# A minibinder against a Flavobacteriaceae antibiotic biosynthesis monooxygenase

The surface this binder covers runs from a helical region of the target, across a loop and onto a strand. The target is an antibiotic biosynthesis monooxygenase from Flavobacteriaceae, and the sequence shown may be one domain of it. All structures and binding outcomes here come from computation, not experiment.

Target sequence: METNCEVILKSEVKNSMVNNLMNFLDENLPNVRGFKGCLSVKILFNKETNEMVFYEEWISKNHHTDYIAFISNNGIMAKLAAFLTKAPEINYYHKLAI

Starting binder, 81 residues: MKEQKEAFHAKWLELGEFDAEKMNEDLEEVYERTKDLYEETERFYKKEKKRMTPEDKRYFESFLRFLRLLKEIMEDLVRRQ

The two are predicted to dock like this:
Amino acid sequence: METNCEVILKSEVKNSMVNNLMNFLDENLPNVRGFKGCLSVKILFNKETNEMVFYEEWISKNHHTDYIAFISNNGIMAKLAAFLTKAPEINYYHKLAI
Amino acid sequence: MKEQKEAFHAKWLELGEFDAEKMNEDLEEVYERTKDLYEETERFYKKEKKRMTPEDKRYFESFLRFLRLLKEIMEDLVRRQ
């Protein structure tokens, strides 16, 4: 199945909380990967800058925004925010056929 | 600008806790609180951005972009009721 929506979420992790965030993600990544419309989640981390990047593929933008609403509704968003130095940046793209 | 960034970070955390508590019971209130924080942050940024470093500008621009997305998501959920 080809994706209609690529999502790049960029975040900066508080230096003291990188390991805590990794544990939090181990517990919660199955929920995002199993959410309706999620096709893949790949996580990249830069140890020098503490930037963590989530590269995700979703059937549509609406499937991803439904996921964002879901984690707002169950408290995951507030818990995630506590690990970060600032609000994450979320951008939506489509793959180019080149 | 450190104290202001800490204050708005705290407002973001408080909004997330409010949203989690209220999402199933009063989506219109969740939407309004998200909208209020977006507008407060936007007024602050417009007023203060000439005094900001580039990093401070990126901080508040990221926050505004995130709040705008969240506001739009909540608005859509309210309309779908």
């Amino acid at each position: 199945m080809e994706t209609n929506c690529e999502v790049i979420l960029k975040s900066e992790v508080k230096n003291s909380m990188v390991n805590n965030l990794m544990n939090f993600l181990d517990e919660n990544l199955p929920n995002v990967r199993g959410f309706k419309g999620c096709l893949s989640v790949k996580i990249l981390f830069n140890k020098e800058t503490n930037e963590m990047v989530f590269y995700e593929e979703w059937i549509s933008k609406n499937h991803h925004t439904d996921y964002i609403a879901f984690i707002s509704n169950n408290g995951i968003m507030a818990k995630l925010a506590a690990f970060l130095t600032k609000a994450p940046e979320i951008n939506y793209y489509h793959k180019l056929a080149i | 600008m450190k104290e202001q960034k800490e204050a708005f970070h705290a407002k973001w955390l408080e909004l997330g806790e409010f949203d989690a508590e209220k999402m199933n019971e009063d989506l219109e209130e969740v939407y309004e609180r998200t909208k209020d924080l977006y507008e407060e942050t936007e007024r602050f940024y417009k007023k203060e951005k000439k005094r900001m470093t580039p990093e401070d500008k990126r901080y508040f621009e990221s926050f505004l972009r995130f709040l705008r997305l969240l506001k739009e998501i909540m608005e859509d959920l309210v309309r779908r009721q």

The target's helical region spans Thr65 to Ala82, its loop Leu84 to Pro88, and its strand Glu89 to Tyr92. The binder lays helices 1 and 3 across them. Each design is made from the best one so far, the incumbent, and compared with it.

## The helical region and the strand

The first design changes binder Gly16 to Lys, in helix 1, and underperforms the start in silico. Glycine only grazes target Ser72 and Ala78. Lysine rests against Ser72, but binder Leu13 loses target Ala82 and binder Met23 loses target Asn73. A long side chain here may disturb how the helix sits, and the glycine stays.

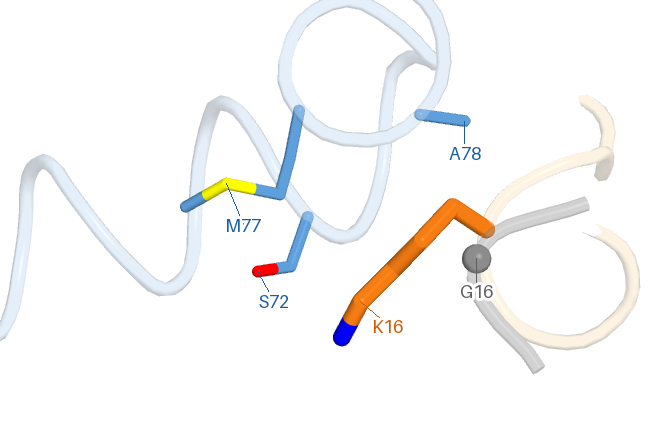
Binder Gly16 to Lys beside target Ser72, Met77 and Ala78, with the old side chain gray, the new one orange and target residues blue. Each close-up shows one of several predicted models, with close polar atoms joined by dashes; the text follows the consensus of the predictions, so the two can differ.

Changing binder Arg65 to Gln, in helix 3, is expected to enhance affinity greatly. Arginine forms a salt bridge with target Glu89, whereas glutamine hydrogen-bonds to the backbone of target Ile90 and to Asn91. Binder Met23 also gains target Ser72. Hydrogen bonds to the strand seem to be worth more here than an ion pair on a long, flexible side chain. This design becomes the incumbent.

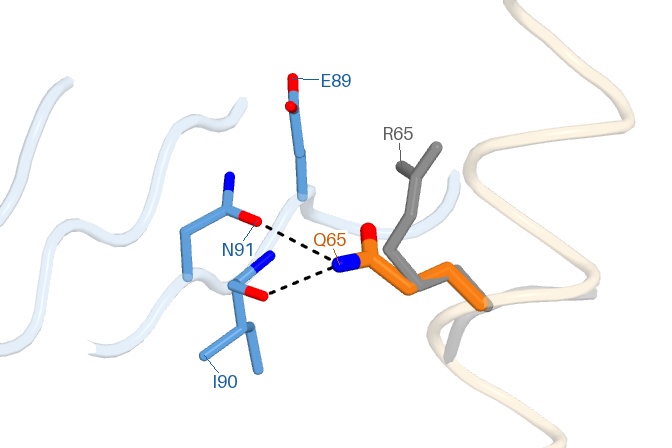
Binder Arg65 to Gln, with target Glu89, Ile90 and Asn91.

With binder Leu69 to Gln, one turn along helix 3, the modelled interface deteriorates sharply. Leucine lies against target Ile90 and Tyr92, and glutamine trades that for a hydrogen bond to the Ile90 backbone. Helix 1 gains some packing elsewhere but loses its hydrogen bonds to target Ser72 and Asn73. This part of the strand apparently needs nonpolar cover, and the leucine is kept.

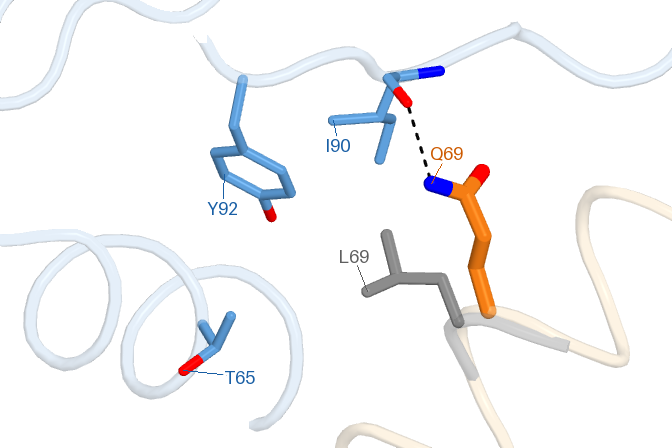
Binder Leu69 to Gln, with target Thr65, Ile90 and Tyr92.

## The loop and the adjoining strand

Binder His9 to Thr, early in helix 1, is expected to reduce affinity greatly. Histidine hydrogen-bonds to the backbone of target Ala81 and Leu84 and leans on Lys86. Threonine holds no steady contact, probably because it is too short. Distant contacts go as well, including the hydrogen bond from binder Gln65 to target Asn91.

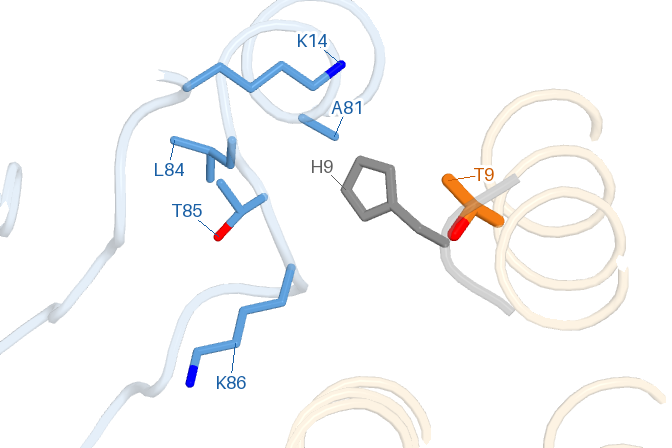
Binder His9 to Thr, with target Ala81, Leu84, Thr85 and Lys86.

The design carrying binder Trp12 to Asp underperforms by a wide margin in silico. From helix 1, the tryptophan spreads over target Ala81, Ala87 and Pro88. The aspartate variant cannot be placed reliably, so its contacts are unknown, but a small charged group is presumably a poor substitute for a broad ring on this nonpolar patch.

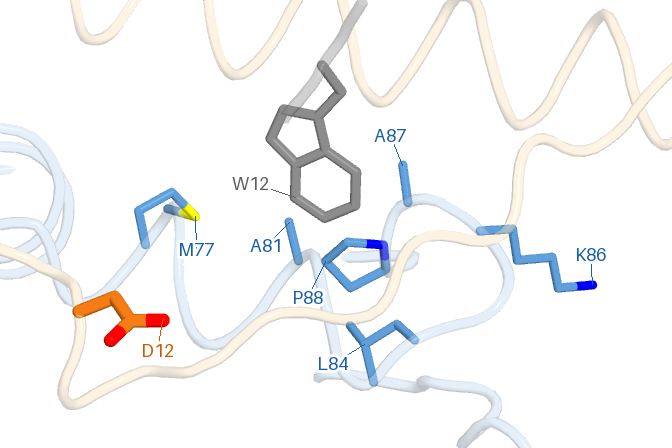
Binder Trp12 to Asp, laid onto the earlier design's pose, with target residues including Ala81, Ala87 and Pro88.

Two helix 3 edits come together, binder Phe66 to Leu and Leu77 to Phe, and the modelled interface deteriorates badly. Phe66 spans target Met77, Ala87, Pro88 and Ile90, of which leucine keeps only Ala87 and Pro88. Binder Leu77 merely brushes target Ala69, while phenylalanine settles against Asp66 and Ala69. Helix 1 also loses contacts with target Ser72. The thinner packing at binder position 66 is a plausible cause, but the edits cannot be separated, and neither is kept.

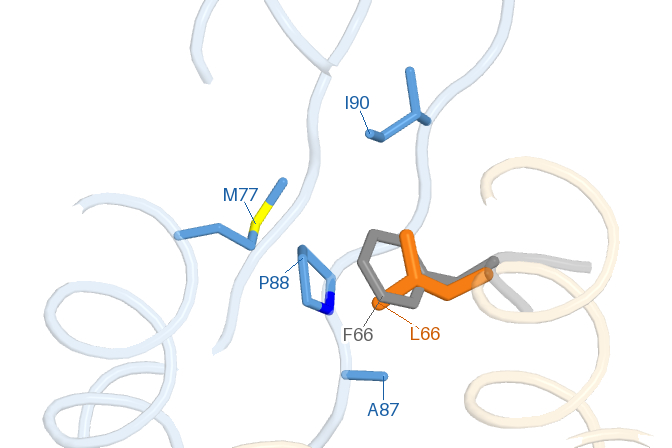
Binder Phe66 to Leu, with target Met77, Ala87, Pro88 and Ile90.

On its own, binder Phe66 to Ile is expected to reduce affinity steeply. No dependable binding geometry emerges for this variant. The likely difficulty is that a shorter, beta-branched side chain cannot bridge from target Met77 to the loop and strand as the ring does.

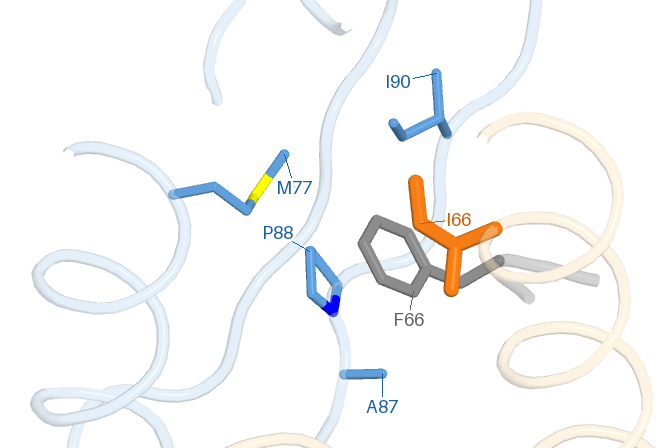
Binder Phe66 to Ile, with target Met77, Ala87, Pro88 and Ile90.

Pairing binder Leu13 to Val with Gln65 to Trp gives a design that heavily underperforms in silico. In helix 1, valine keeps target Ala81 but loses Ala82. Tryptophan lies against target Ile90 without glutamine's hydrogen bonds to the strand, and binder Ala20 and Met23 lose contacts around target Ser72 and Asn73. Either edit, or both, could be responsible.

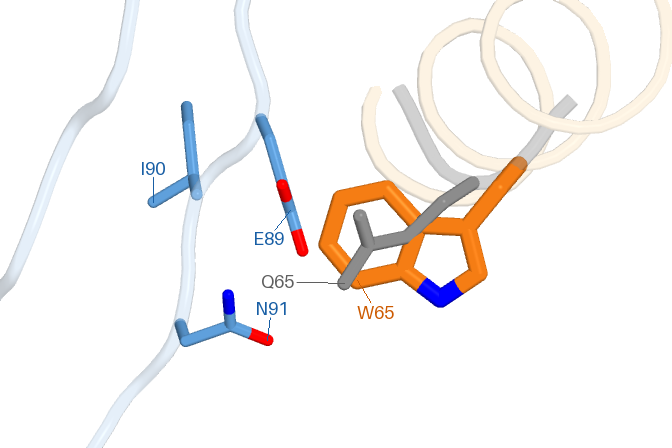
Binder Gln65 to Trp, with target Glu89, Ile90 and Asn91.

## Around target Ser72 and Asn73

Editing binder Asn24 to Gly makes the modelled interface deteriorate markedly. Asparagine hydrogen-bonds to target Asn73, which glycine hardly reaches. That lost bond may explain the result, perhaps together with glycine's tendency to loosen a helix.

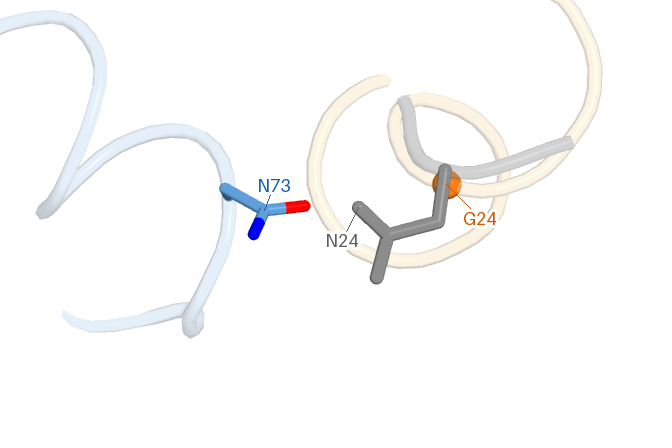
Binder Asn24 to Gly, with target Asn73.

Next door in helix 1, binder Met23 to Tyr is expected to reduce affinity by a large amount. Methionine rests on target Ser72 and Asn73. Tyrosine keeps only Asn73, and the backbone-to-backbone hydrogen bond between binder Ala20 and target Ser72 disappears. The rigid ring probably fits this spot less well than a flexible chain.

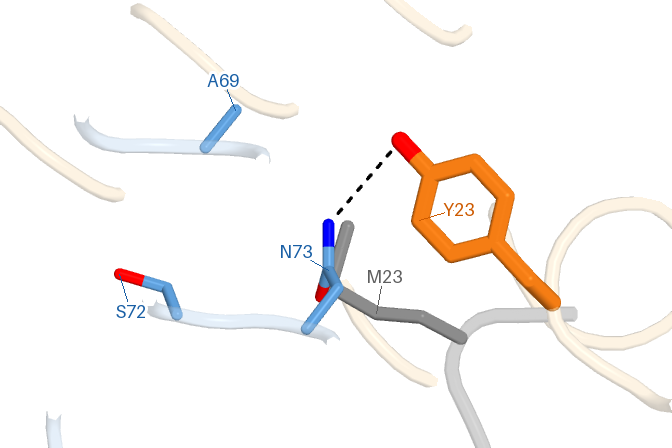
Binder Met23 to Tyr, with target Ala69, Ser72 and Asn73.

Binder Ala20 to Gly strongly underperforms in silico. The backbone hydrogen bond to target Ser72 is lost, leaving a faint touch on Asn73. Binder Met23 loses target Ser72, binder Asn24 loses its bond to target Asn73, and packing rearranges earlier in helix 1. Since glycine has the backbone atoms to make the same bond, the effect is probably indirect, through added flexibility.

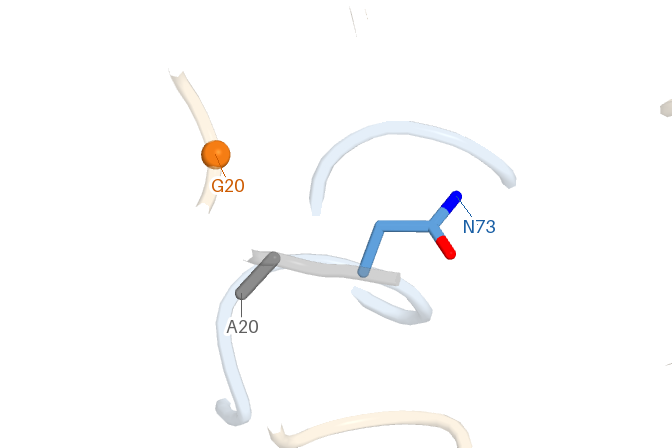
Binder Ala20 to Gly near target Asn73, with the old binder laid onto the new pose.

## From the loop to the helical face

When binder Trp12 to Tyr is combined with Tyr59 to Glu, the modelled interface deteriorates severely. The new tyrosine still covers target Ala81, Ala87 and Pro88. In helix 3, Tyr59 leans on target Lys86, but glutamate finds no lasting partner despite its complementary charge. The whole binder shifts, with His9 exchanging its hydrogen bond to the backbone of target Ala81 for one to Ala87. Less aromatic surface may seat the binder less securely, though neither edit can be singled out.

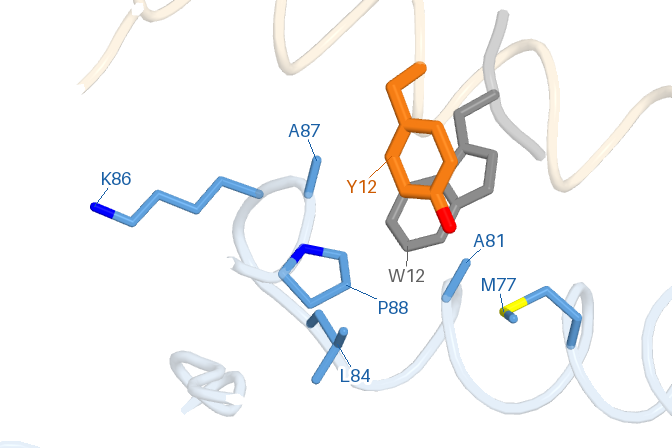
Binder Trp12 to Tyr, with target residues including Ala81, Lys86, Ala87 and Pro88.

A large reduction in affinity is expected from binder Ile73 to Thr, in helix 3. Isoleucine sits among target Thr65, Ile68 and Ala69, and threonine loses Ile68. The smaller, more polar side chain probably leaves this hydrophobic spot underfilled.

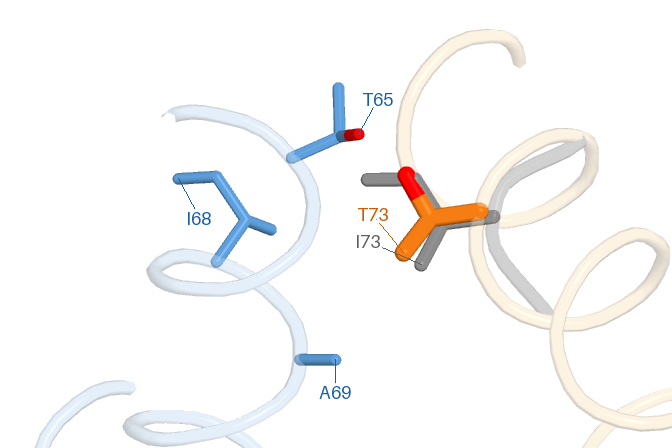
Binder Ile73 to Thr, with target Thr65, Ile68 and Ala69.

## The strand and the Ser72 patch

With binder Gln65 to Leu, the design underperforms the incumbent dramatically in silico. Its placement on the target is uncertain, so no new contacts can be read. A leucine side chain cannot make glutamine's hydrogen bonds to target Ile90 and Asn91, which suggests that the amide matters.

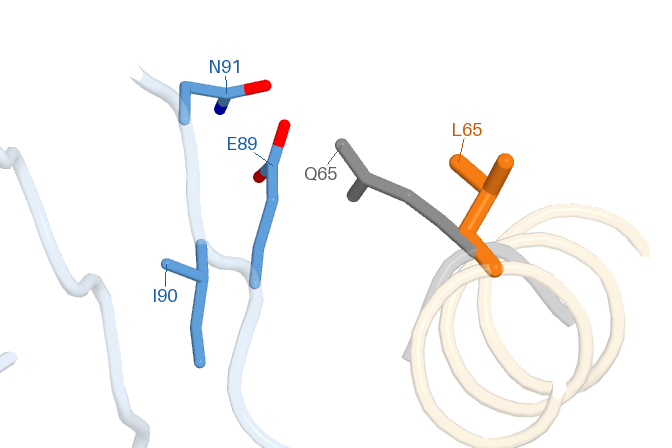
Binder Gln65 to Leu, with target Glu89, Ile90 and Asn91.

After binder Met23 to Leu, the modelled interface deteriorates greatly. Leucine keeps no stable contact where methionine meets target Ser72 and Asn73, and the hydrogen bonds from binder Ala20 and Asn24 vanish. New packing elsewhere, such as binder Met74 against target Ala69, does not compensate. Together with the tyrosine result, this suggests a need for methionine's slender, unbranched reach.

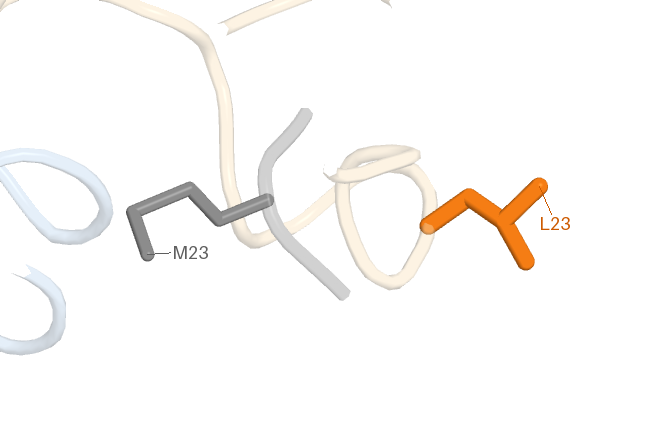
Binder Met23 to Leu, with the old binder laid onto the new pose and no target residue close enough to be drawn.

Binder Asp19 to Ile, in helix 1, is expected to enhance affinity. Aspartate only skims target Ser72, whereas isoleucine packs against it, and binder Leu70 gains target Met77. The new packing seems to outweigh the costs: binder Ala20 and Met23 lose their contacts with Ser72, and binder Arg58 comes near the like charge of target Lys86. Ile19 joins Gln65 in the new incumbent.

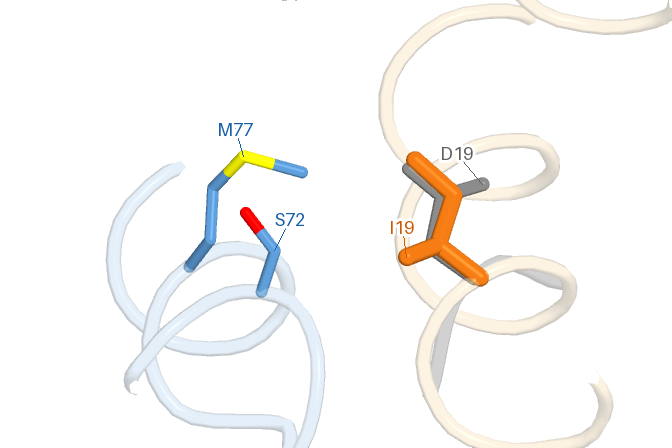
Binder Asp19 to Ile, with target Ser72 and Met77.

The design combining binder Phe63 to Leu and Gln65 to Asn, both in helix 3, outperforms that incumbent in silico. Leucine touches target Ala87, as phenylalanine does. Asparagine keeps the hydrogen bonds to the backbone of target Ile90 and to Asn91, and adds packing against Glu89. Binder Leu69 picks up target Ile90 and Tyr92 again, while binder His9 loses its bonds to the target backbone and Leu13 loses target Ala82. The shorter amide may draw helix 3 toward the strand, but the credit cannot be divided. Both edits are kept.

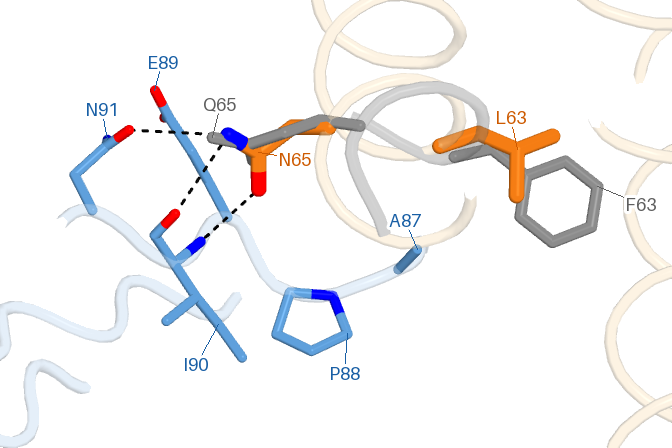
Binder Gln65 to Asn and Phe63 to Leu, with target Ala87, Pro88, Glu89, Ile90 and Asn91.

## The whole interface

The best design of the series carries Asp19 to Ile, Phe63 to Leu and Arg65 to Asn. It far outperforms the start in silico, and its interface is predicted with confidence.

Final binder: MKEQKEAFHAKWLELGEFIAEKMNEDLEEVYERTKDLYEETERFYKKEKKRMTPEDKRYFESLLNFLRLLKEIMEDLVRRQ

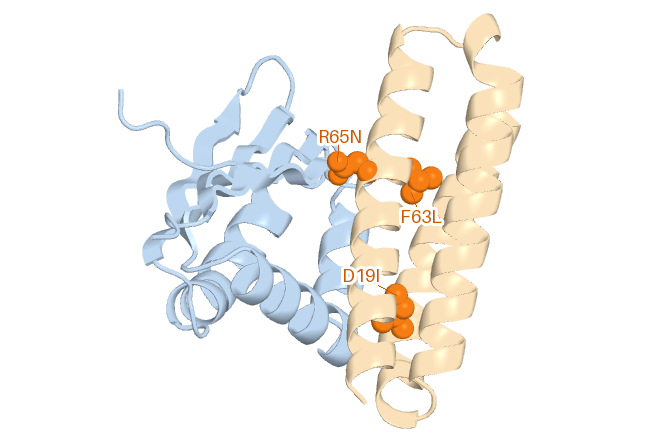
The final complex, with the target pale blue, the binder pale orange and the side chains that differ from the start as orange spheres.

Along the target's strand, the predictions favor a neutral amide, Asn or Gln, at binder position 65, where it can hydrogen-bond to target Ile90 and Asn91. Beside it they favor nonpolar Leu69. Over the loop they prefer large aromatics at binder Trp12 and Phe66, while position 63 accepts leucine, at least alongside Asn65. Histidine is preferred to threonine at binder position 9, although the final design does without its hydrogen bonds.

On the target's helical region, the predictions favor isoleucine at binder positions 19 and 73, flexible Met23, and Asn24 as a partner for target Asn73. Binder Leu13, Tyr59 and Arg80, the last in a salt bridge with target Asp66, remain in the interface but are never tested alone.

The computed results argue against lysine at binder position 16, glycine at 20 or 24, and polar or charged replacements at 12, 69 or 73. They also warn against treating hydrophobic residues as interchangeable: leucine at 23 and isoleucine at 66 keep the general chemistry but change the shape, and both are expected to reduce affinity greatly.